The surface covered by this antibody Fv lay mainly on a helix and the following loop, near the C-terminal end of the sequence shown for a TPR-repeat-containing protein from Thermoanaerobacteraceae. There, arginines and acidic residues sat beside exposed hydrophobic side chains. All structures and binding effects described here were computed, not measured.

Target sequence: MKTGRLKAGLFCMCTLIFLTPGERVKKIRKMLKMKQRGLQSENITRGFLSMIESNRTTMSRETASIIAEKFNKRARELGIDLLI

Starting antibody: VH: EVQLVESGGGLVQPGGSLRLSCAASGYVSLNTDIHWVRQAPGKGLEWVARVYQSSGSTSYNQKFKGRFTLSVDNSKNTAYLQMNSLRAEDTAVYYCARINLHWWGQGTLVTVSS VL: DIQMTQSPSSLSASVGDRVTITCRSSQSIIDEYGDSLLHWYQQKPGKAPKLLIYTANKLQSGVPSRFSGSGSGTDFTLTISSLQPEDFATYFCSQVYDEPFTFGQGTKVEIK

Here is the predicted structure of the unmutated complex.
């Protein structure tokens, strides 16, 4: 698990390619030490995020973009480089 | 681990122009922030500007408004700082940095002198 | 703009001493997760700044454990528990909470 492990401020996203979109969101969120509340926005409630992470609903392209922006901001704050 | 290499520094006369480059190592990151920070000889650090390579979105220290312009070349994983109307007080080592200044390059010296 | 004020401007200490440097921001730099977005850097002559501490209290990989950071909100401290000869350098704090990112003026640490 060396590429999917947080190591010296690096995390390789390539280890997540076999996960569902919801599983990826949950794993990245937890790695960044974020609560679901941290991904909320005007159109993204905590309940909606719970459904996304459990694959009970799908994400629009807009929703995925908003979540990705929040992940990137948090990663920069923690000094984590999210490698593809 | 992460390598940033600045280039393009040198001697330029007042009123002149210079373009600095910041090249990252050959892997792809979701975090695409590139910052420029400068340090005049014997002085402190001063944040100049930031670009997100993914969107081209920029932010500038108001002190340099209108004189400095950032651009990107994503095919080369390189950001550029175009500096125009240079003044003696722009003499400094210019560093690029990533991930909210977590990783730094070695710096490139710009000297503005007659 | 958020102003960062370091103290002292310089200090002289012996190998083995405990050294403390302070940094104060003109406004709170705590994010929504309760992290203070303040970094500490070491810079030696002719070299780029090297990150020591990120988010006020987290030790960067490869940095000796004699370095530690503390504080929250507006008041921050870098501590070197037992000063070593290689710690002769200038130290800067920086906030990365809001752009423009800003730096303390630096603290020069000289070995007696």
């Amino acid at each position: 698990m060396k590429t999917g492990r947080l190591k010296a401020g690096l995390f390789c996203m390539c280890t997540l390619i076999f996960l569902t979109p919801g599983e990826r969101v949950k794993k990245i969120r937890k790695m960044l030490k974020m609560k679901q509340r941290g991904l909320q926005s005007e159109n993204i409630t905590r309940g909606f995020l719970s459904m996304i992470e459990s694959n009970r609903t799908t994400m629009s392209r807009e929703t995925a973009s908003i979540i990705a922006e929040k992940f990137n901001k948090r990663a920069r704050e923690l000094g984590i480089d999210l490698l593809i | 681990e992460v390598q940033l290499v600045e280039s393009g520094g040198g001697l330029v006369q007042p009123g002149g122009s210079l373009r600095l480059s910041c090249a990252a190592s050959g892997y792809v990151s979701l975090n695409t922030d590139i910052h420029w920070v400068r340090q005049a000889p014997g002085k402190g650090l001063e944040w100049v500007a930031r670009v997100y390579q993914s969107s081209g979105s920029t932010s500038y220290n108001q002190k340099f408004k209108g004189r400095f312009t950032l651009s990107v070349d994503n095919s080369k994983n390189t950001a550029y700082l175009q500096m125009n109307s240079l003044r003696a007080e722009d003499t400094a080592v210019y560093y690029c940095a990533r991930i909210n200044l977590h990783w730094w390059g070695q710096g490139t010296l710009v000297t503005v002198s007659s | 703009d958020i102003q960062m004020t370091q103290s002292p401007s310089s200090l002289s200490a012996s190998v083995g001493d405990r050294v403390t440097i302070t940094c104060r921001s003109s406004q709170s730099i705590i994010d929504e997760y309760g992290d203070s977005l303040l970094h500490w850097y070491q810079q030696k002559p002719g070299k780029a700044p090297k990150l020591l501490i990120y988010t006020a209290n987290k030790l960067q990989s490869g940095v000796p454990s004699r370095f530690s950071g503390s504080g929250s909100g507006t008041d921050f401290t870098l501590t070197i528990s037992s000063l070593q000869p290689e710690d002769f350098a200038t130290y800067f704090c920086s906030q990365v909470y809001d752009e423009p990112f800003t730096f303390g003026q630096g603290t020069k640490v000289e070995i007696k």

Numbering runs sequentially along each chain rather than following an antibody scheme. Antibody residues are marked heavy or light, and unmarked residues belong to the target. Each variant was built on and compared with the baseline, the best design up to that point.

## Variant 1: heavy Y27→V and I99→D

Heavy Y27, in CDR-H1, hydrogen-bonded to D81 and lay against L83, while heavy I99, in CDR-H3, touched R76, G79 and D81. Predicted binding was greatly reduced, and no reliable complex emerged. Losing the tyrosine's hydroxyl and placing a negative charge near D81 may both have hurt.

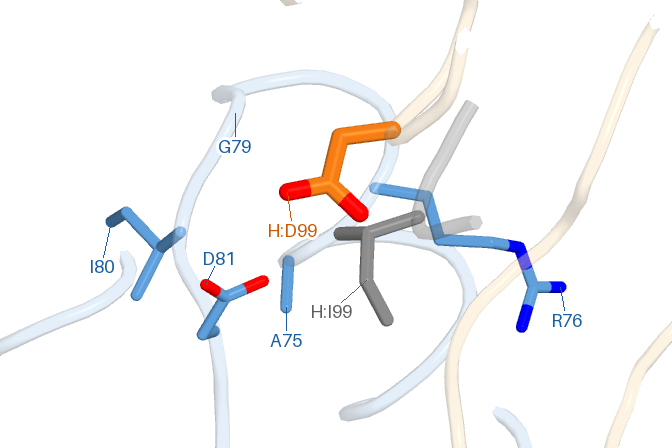
Heavy I99→D near R76, G79 and D81, with the old side chain gray, the new one orange and target residues blue. Throughout, dashed lines are the polar contacts of just the one model drawn; the description keeps to bonds found in a majority of the models.

## Variant 2: light S61→I

Light S61, in CDR-L2, rested against A8. With isoleucine there, predicted binding was essentially unchanged. The contact persisted, suggesting that this outlying spot had little use for extra hydrophobic bulk.

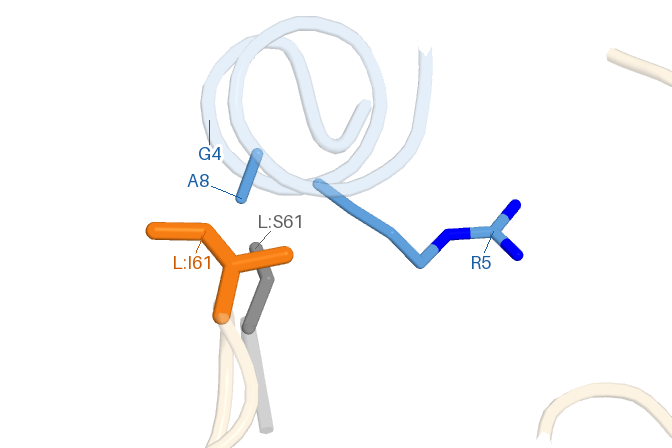
Light S61→I beside G4, R5 and A8.

## Variant 3: heavy L30→R

Heavy L30, in CDR-H1, nestled among M13, L82 and I84 and shared a backbone hydrogen bond with L82. The variant ranked level with the baseline. Arginine made no lasting contact, and heavy V28 lost I84, so this hydrophobic patch apparently contributed little.

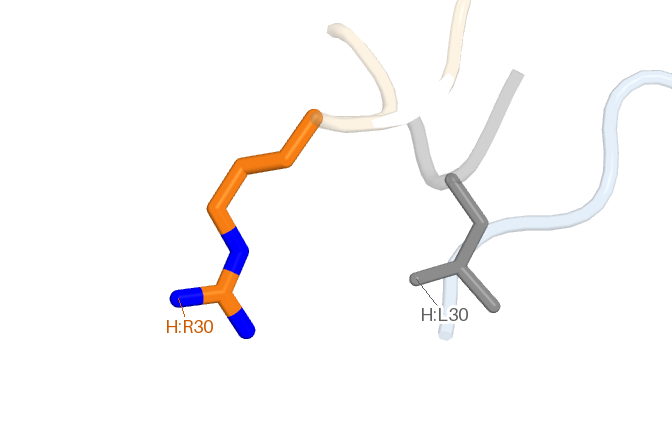
Heavy L30→R, with the old binder laid onto the new pose and no target residue close enough to draw.

## Variant 4: heavy I99→D and light Y54→F

Heavy I99 touched R76, G79 and D81, and light Y54, a framework residue, leaned on L78. The pair was computed to be unfavorable. Phenylalanine kept the L78 contact, but aspartate lost its packing against R76 and sat close to D81. Repulsion between the carboxylates was a likely cause, though neither mutation was tested alone.

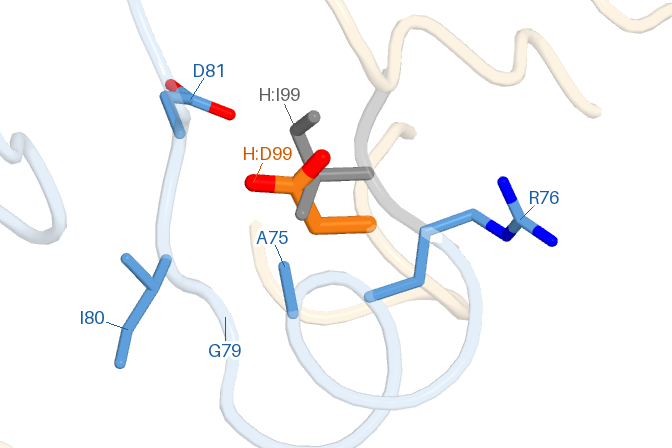
Heavy I99→D with R76, G79 and D81.

## Variant 5: light D31→Y

Light D31, in CDR-L1, formed a salt bridge with R74 while lying near the like-charged E77. Tyrosine ranked lower, and the antibody could not be placed with confidence. A large ring may have fitted poorly between these charged side chains.

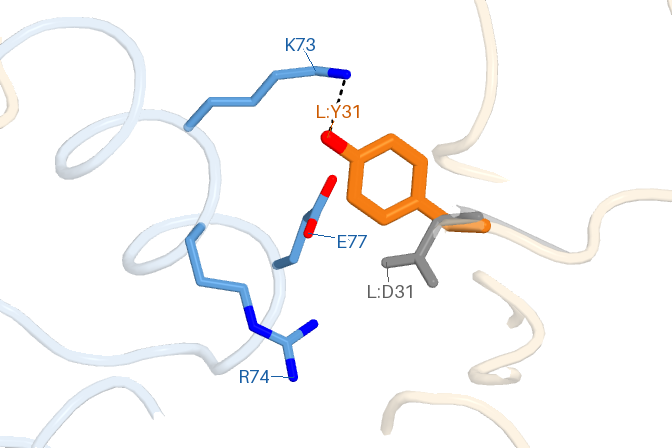
Light D31→Y near K73, R74 and E77.

## Variant 6: heavy S29→E and light D35→E

Heavy S29, in CDR-H1, hydrogen-bonded to D81 and the L82 backbone. Light D35, in CDR-L1, formed a salt bridge with R74. Predicted binding was sharply reduced, leaving no dependable pose. One glutamate may have repelled D81, and the other may have been too long for the original bridge.

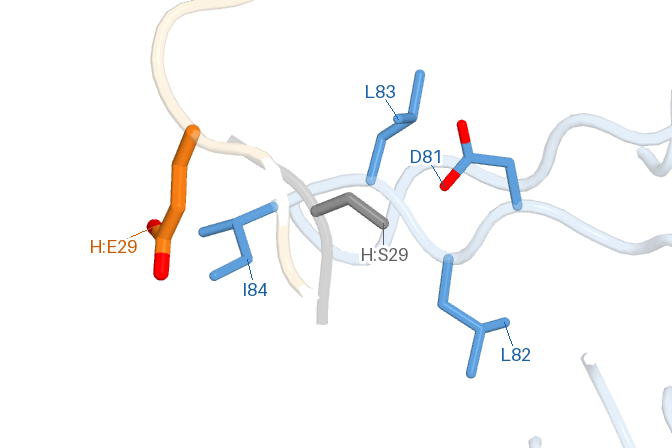
Heavy S29→E near D81, L82, L83 and I84, with the variant laid onto the earlier design's pose.

## Variant 7: heavy Y52→R and R98→H

Heavy Y52, in CDR-H2, packed against and hydrogen-bonded to R76, while heavy R98, in CDR-H3, paired with D81. This variant ranked lower. The pose moved, the new arginine faced the equally positive R76, and histidine made no steady contact. Either the repulsion or the missing salt bridge could have been responsible.

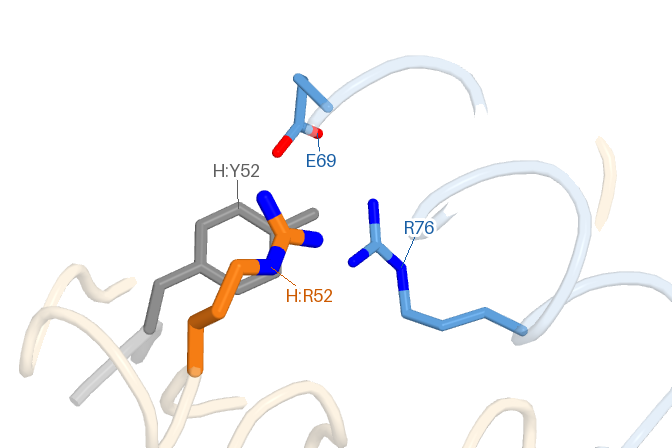
Heavy Y52→R beside E69 and R76.

## Variant 8: heavy V28→I and L30→R

Heavy V28, in CDR-H1, held I84 through packing and a backbone hydrogen bond, and heavy L30 touched M13, L82 and I84. Predicted binding stayed about the same. Isoleucine only grazed D81 and L83, and arginine brushed I84, again suggesting that a close grip on the target's tail was dispensable.

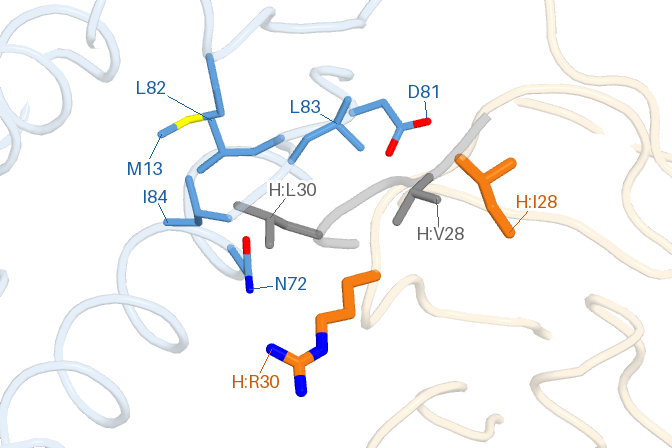
Heavy V28→I and L30→R near M13 and D81 through I84.

## Variant 9: light D35→F

Light D35 offered its carboxylate to R74. Phenylalanine was computed to be strongly unfavorable, and the binding arrangement became uncertain. This single mutation pointed to a need for a short acidic side chain here, although the ring's bulk may also have interfered.

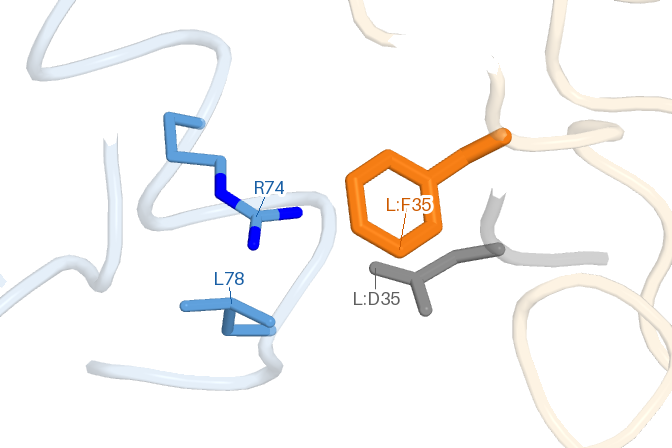
Light D35→F near R74 and L78.

## Variant 10: heavy N31→D and light Y33→K

Heavy N31, in CDR-H1, touched N72 and hydrogen-bonded to R76. Light Y33, in CDR-L1, lay against M34 and R74. The combination ranked far lower and yielded no trustworthy complex. Lysine would have replaced a ring with a positive charge beside R74, a plausible penalty, but the aspartate's share was unknown.

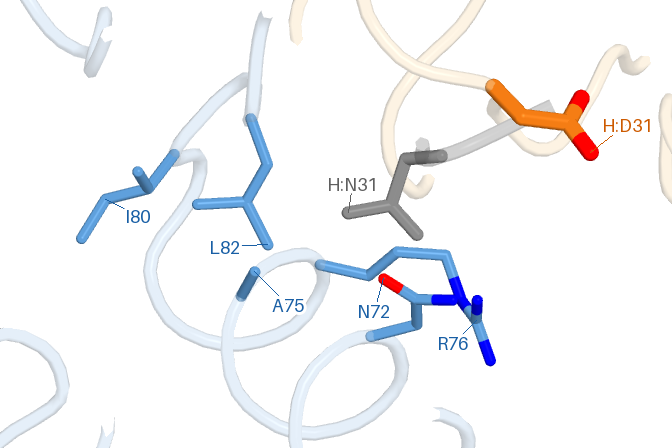
Heavy N31→D near N72, R76 and L82, with the variant laid onto the earlier design's pose.

## Variant 11: heavy Y27→F and D33→F

Heavy Y27 contacted D81 and L83, and heavy D33, also in CDR-H1, sat against R76. Predicted binding was reduced. In a shifted pose, heavy F27 only skimmed L10, while heavy F33 still met R76. Losing either the hydroxyl for D81 or the negative charge near R76 might have mattered.

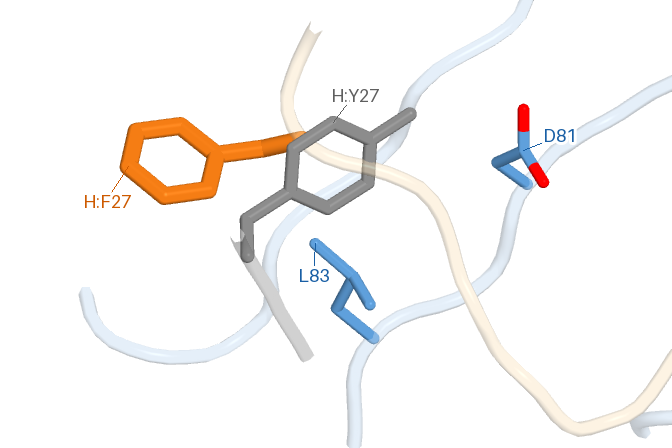
Heavy Y27→F with D81 and L83.

## Variant 12: heavy S57→D and light V96→T

Neither heavy S57, in CDR-H2, nor light V96, in CDR-L3, had a steady target contact. The ranking hardly moved. Both replacements also stayed clear of the target, probably explaining the lack of effect.

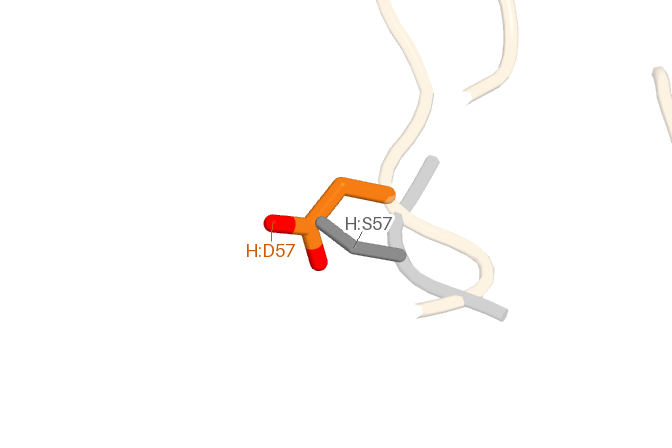
Heavy S57→D, with no target residue near enough to draw.

## Variant 13: heavy I99→L

Heavy I99 lay across R76, G79 and D81. Leucine improved predicted binding, and this variant became the baseline. It touched the same residues, while heavy H102 gained contact with L78. Moving the side chain's branch farther from the backbone may have let CDR-H3 settle more snugly without adding charge near D81.

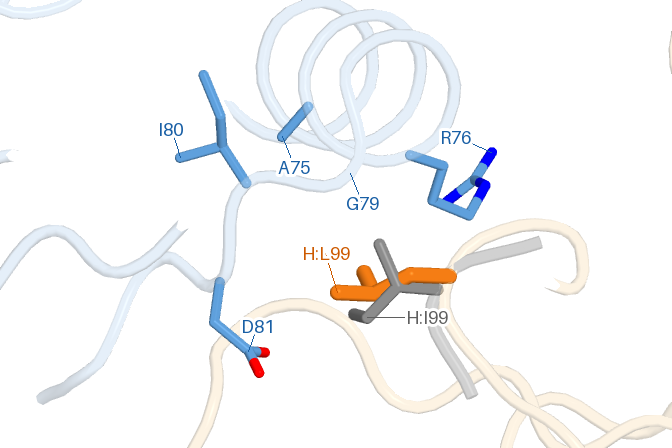
Heavy I99→L against R76, G79 and D81.

## Variant 14: heavy N31→S

In the new baseline, heavy N31 touched R76 and N72, hydrogen-bonding to the former and to the latter's backbone. Serine was computed to be neutral. It kept only the packing against N72, so those hydrogen bonds seemed to offer little net benefit.

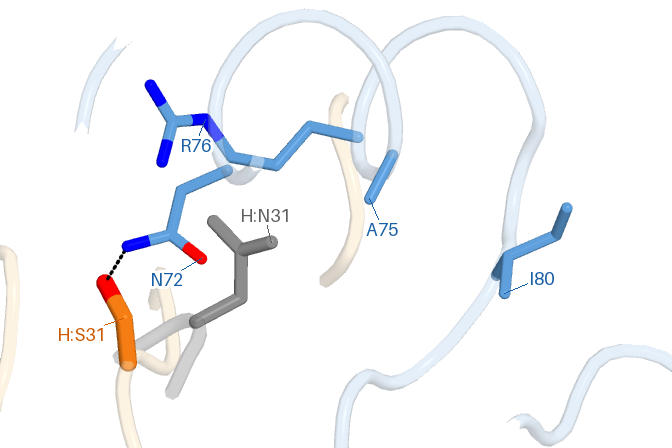
Heavy N31→S near N72 and R76.

## Variant 15: heavy N100→Y and light Y33→W

Heavy N100, in CDR-H3, touched R76, and light Y33 rested on M34 and R74. Together the mutations ranked lower. Tyrosine additionally reached E77 and tryptophan reached G38, but the pose shifted and heavy V28 and S29 lost contacts. One or both larger side chains may have crowded the interface.

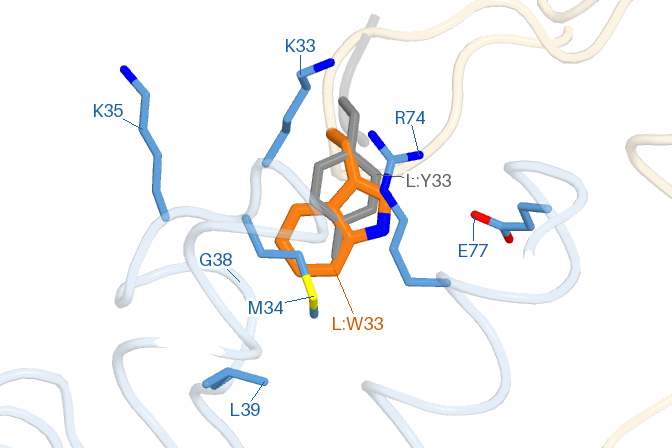
Light Y33→W near M34, G38 and R74.

## Variant 16: heavy R98→I

Heavy R98 formed a salt bridge with D81. With isoleucine, predicted binding was reduced. The new side chain found no stable partner, and the antibody repositioned. As histidine had also lost this contact, arginine's length and charge both appeared useful.

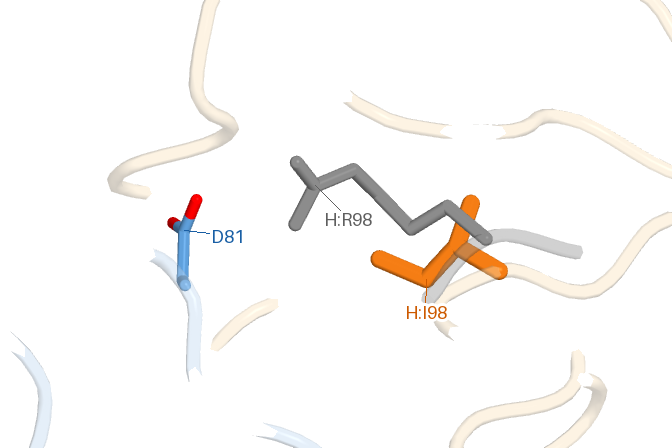
Heavy R98→I near D81.

## Variant 17: light D31→N and Y33→H

Light D31 bridged to R74 but lay close to E77, while light Y33 covered M34 and R74. The pair was computed to be favorable and was carried forward. Asparagine gave up the salt bridge and hydrogen-bonded to E77, and histidine kept the tyrosine's contacts while adding G38. Trading repulsion for a hydrogen bond may have helped, as may the compact ring, but their effects were not separated.

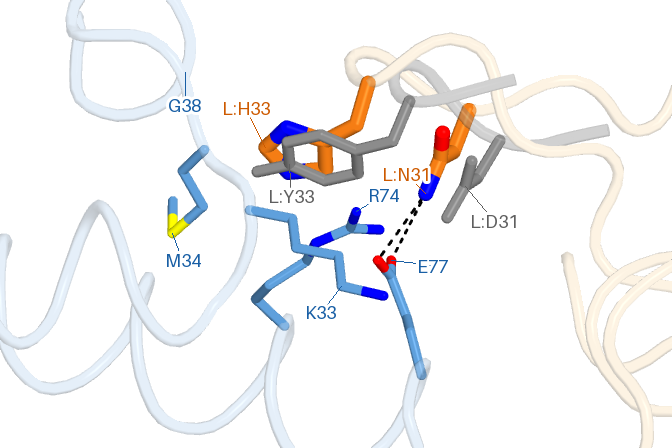
Light D31→N and Y33→H with M34, G38, R74 and E77.

## The resulting design

The best design carried heavy I99→L, light D31→N and light Y33→H. Its predicted binding was greatly improved over the start, with moderate confidence in the modelled interface.

Final antibody: VH: EVQLVESGGGLVQPGGSLRLSCAASGYVSLNTDIHWVRQAPGKGLEWVARVYQSSGSTSYNQKFKGRFTLSVDNSKNTAYLQMNSLRAEDTAVYYCARLNLHWWGQGTLVTVSS VL: DIQMTQSPSSLSASVGDRVTITCRSSQSIINEHGDSLLHWYQQKPGKAPKLLIYTANKLQSGVPSRFSGSGSGTDFTLTISSLQPEDFATYFCSQVYDEPFTFGQGTKVEIK

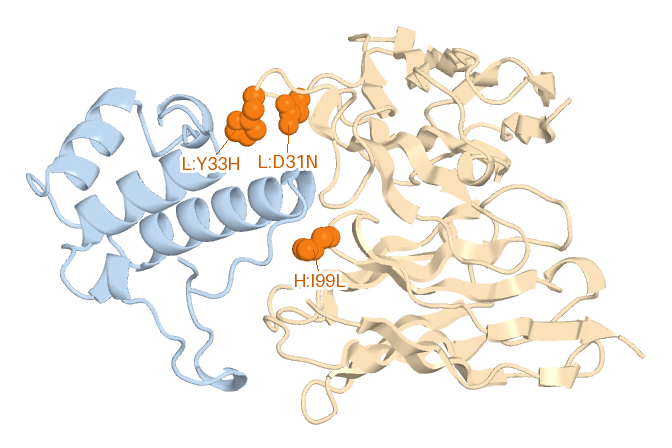
The final complex, with the target pale blue, the binder pale orange and side chains differing from the start as orange spheres.

## What this target wanted

The predictions favored two charged anchors: arginine at heavy 98 for D81 and aspartate at light 35 for R74. Between these target residues, leucine at heavy 99 lay against R76, G79 and I80. Heavy D33, Y52 and N100 also surrounded R76, while heavy H102 and light Y54 covered L78. In CDR-L1, the preferred combination was a neutral amide at light 31 for E77 and a compact ring at light 33 for M34, G38 and R74.

Heavy 28, 30 and 57 and light 61 and 96 tolerated the changes tried, as did heavy 31 with serine. The predictions argued against removing either anchor or putting large rings at light 31 or 35. Less directly, paired mutations cautioned against acids near D81, positive charges facing R74 or R76, and extra bulk at heavy 100 and light 33 together.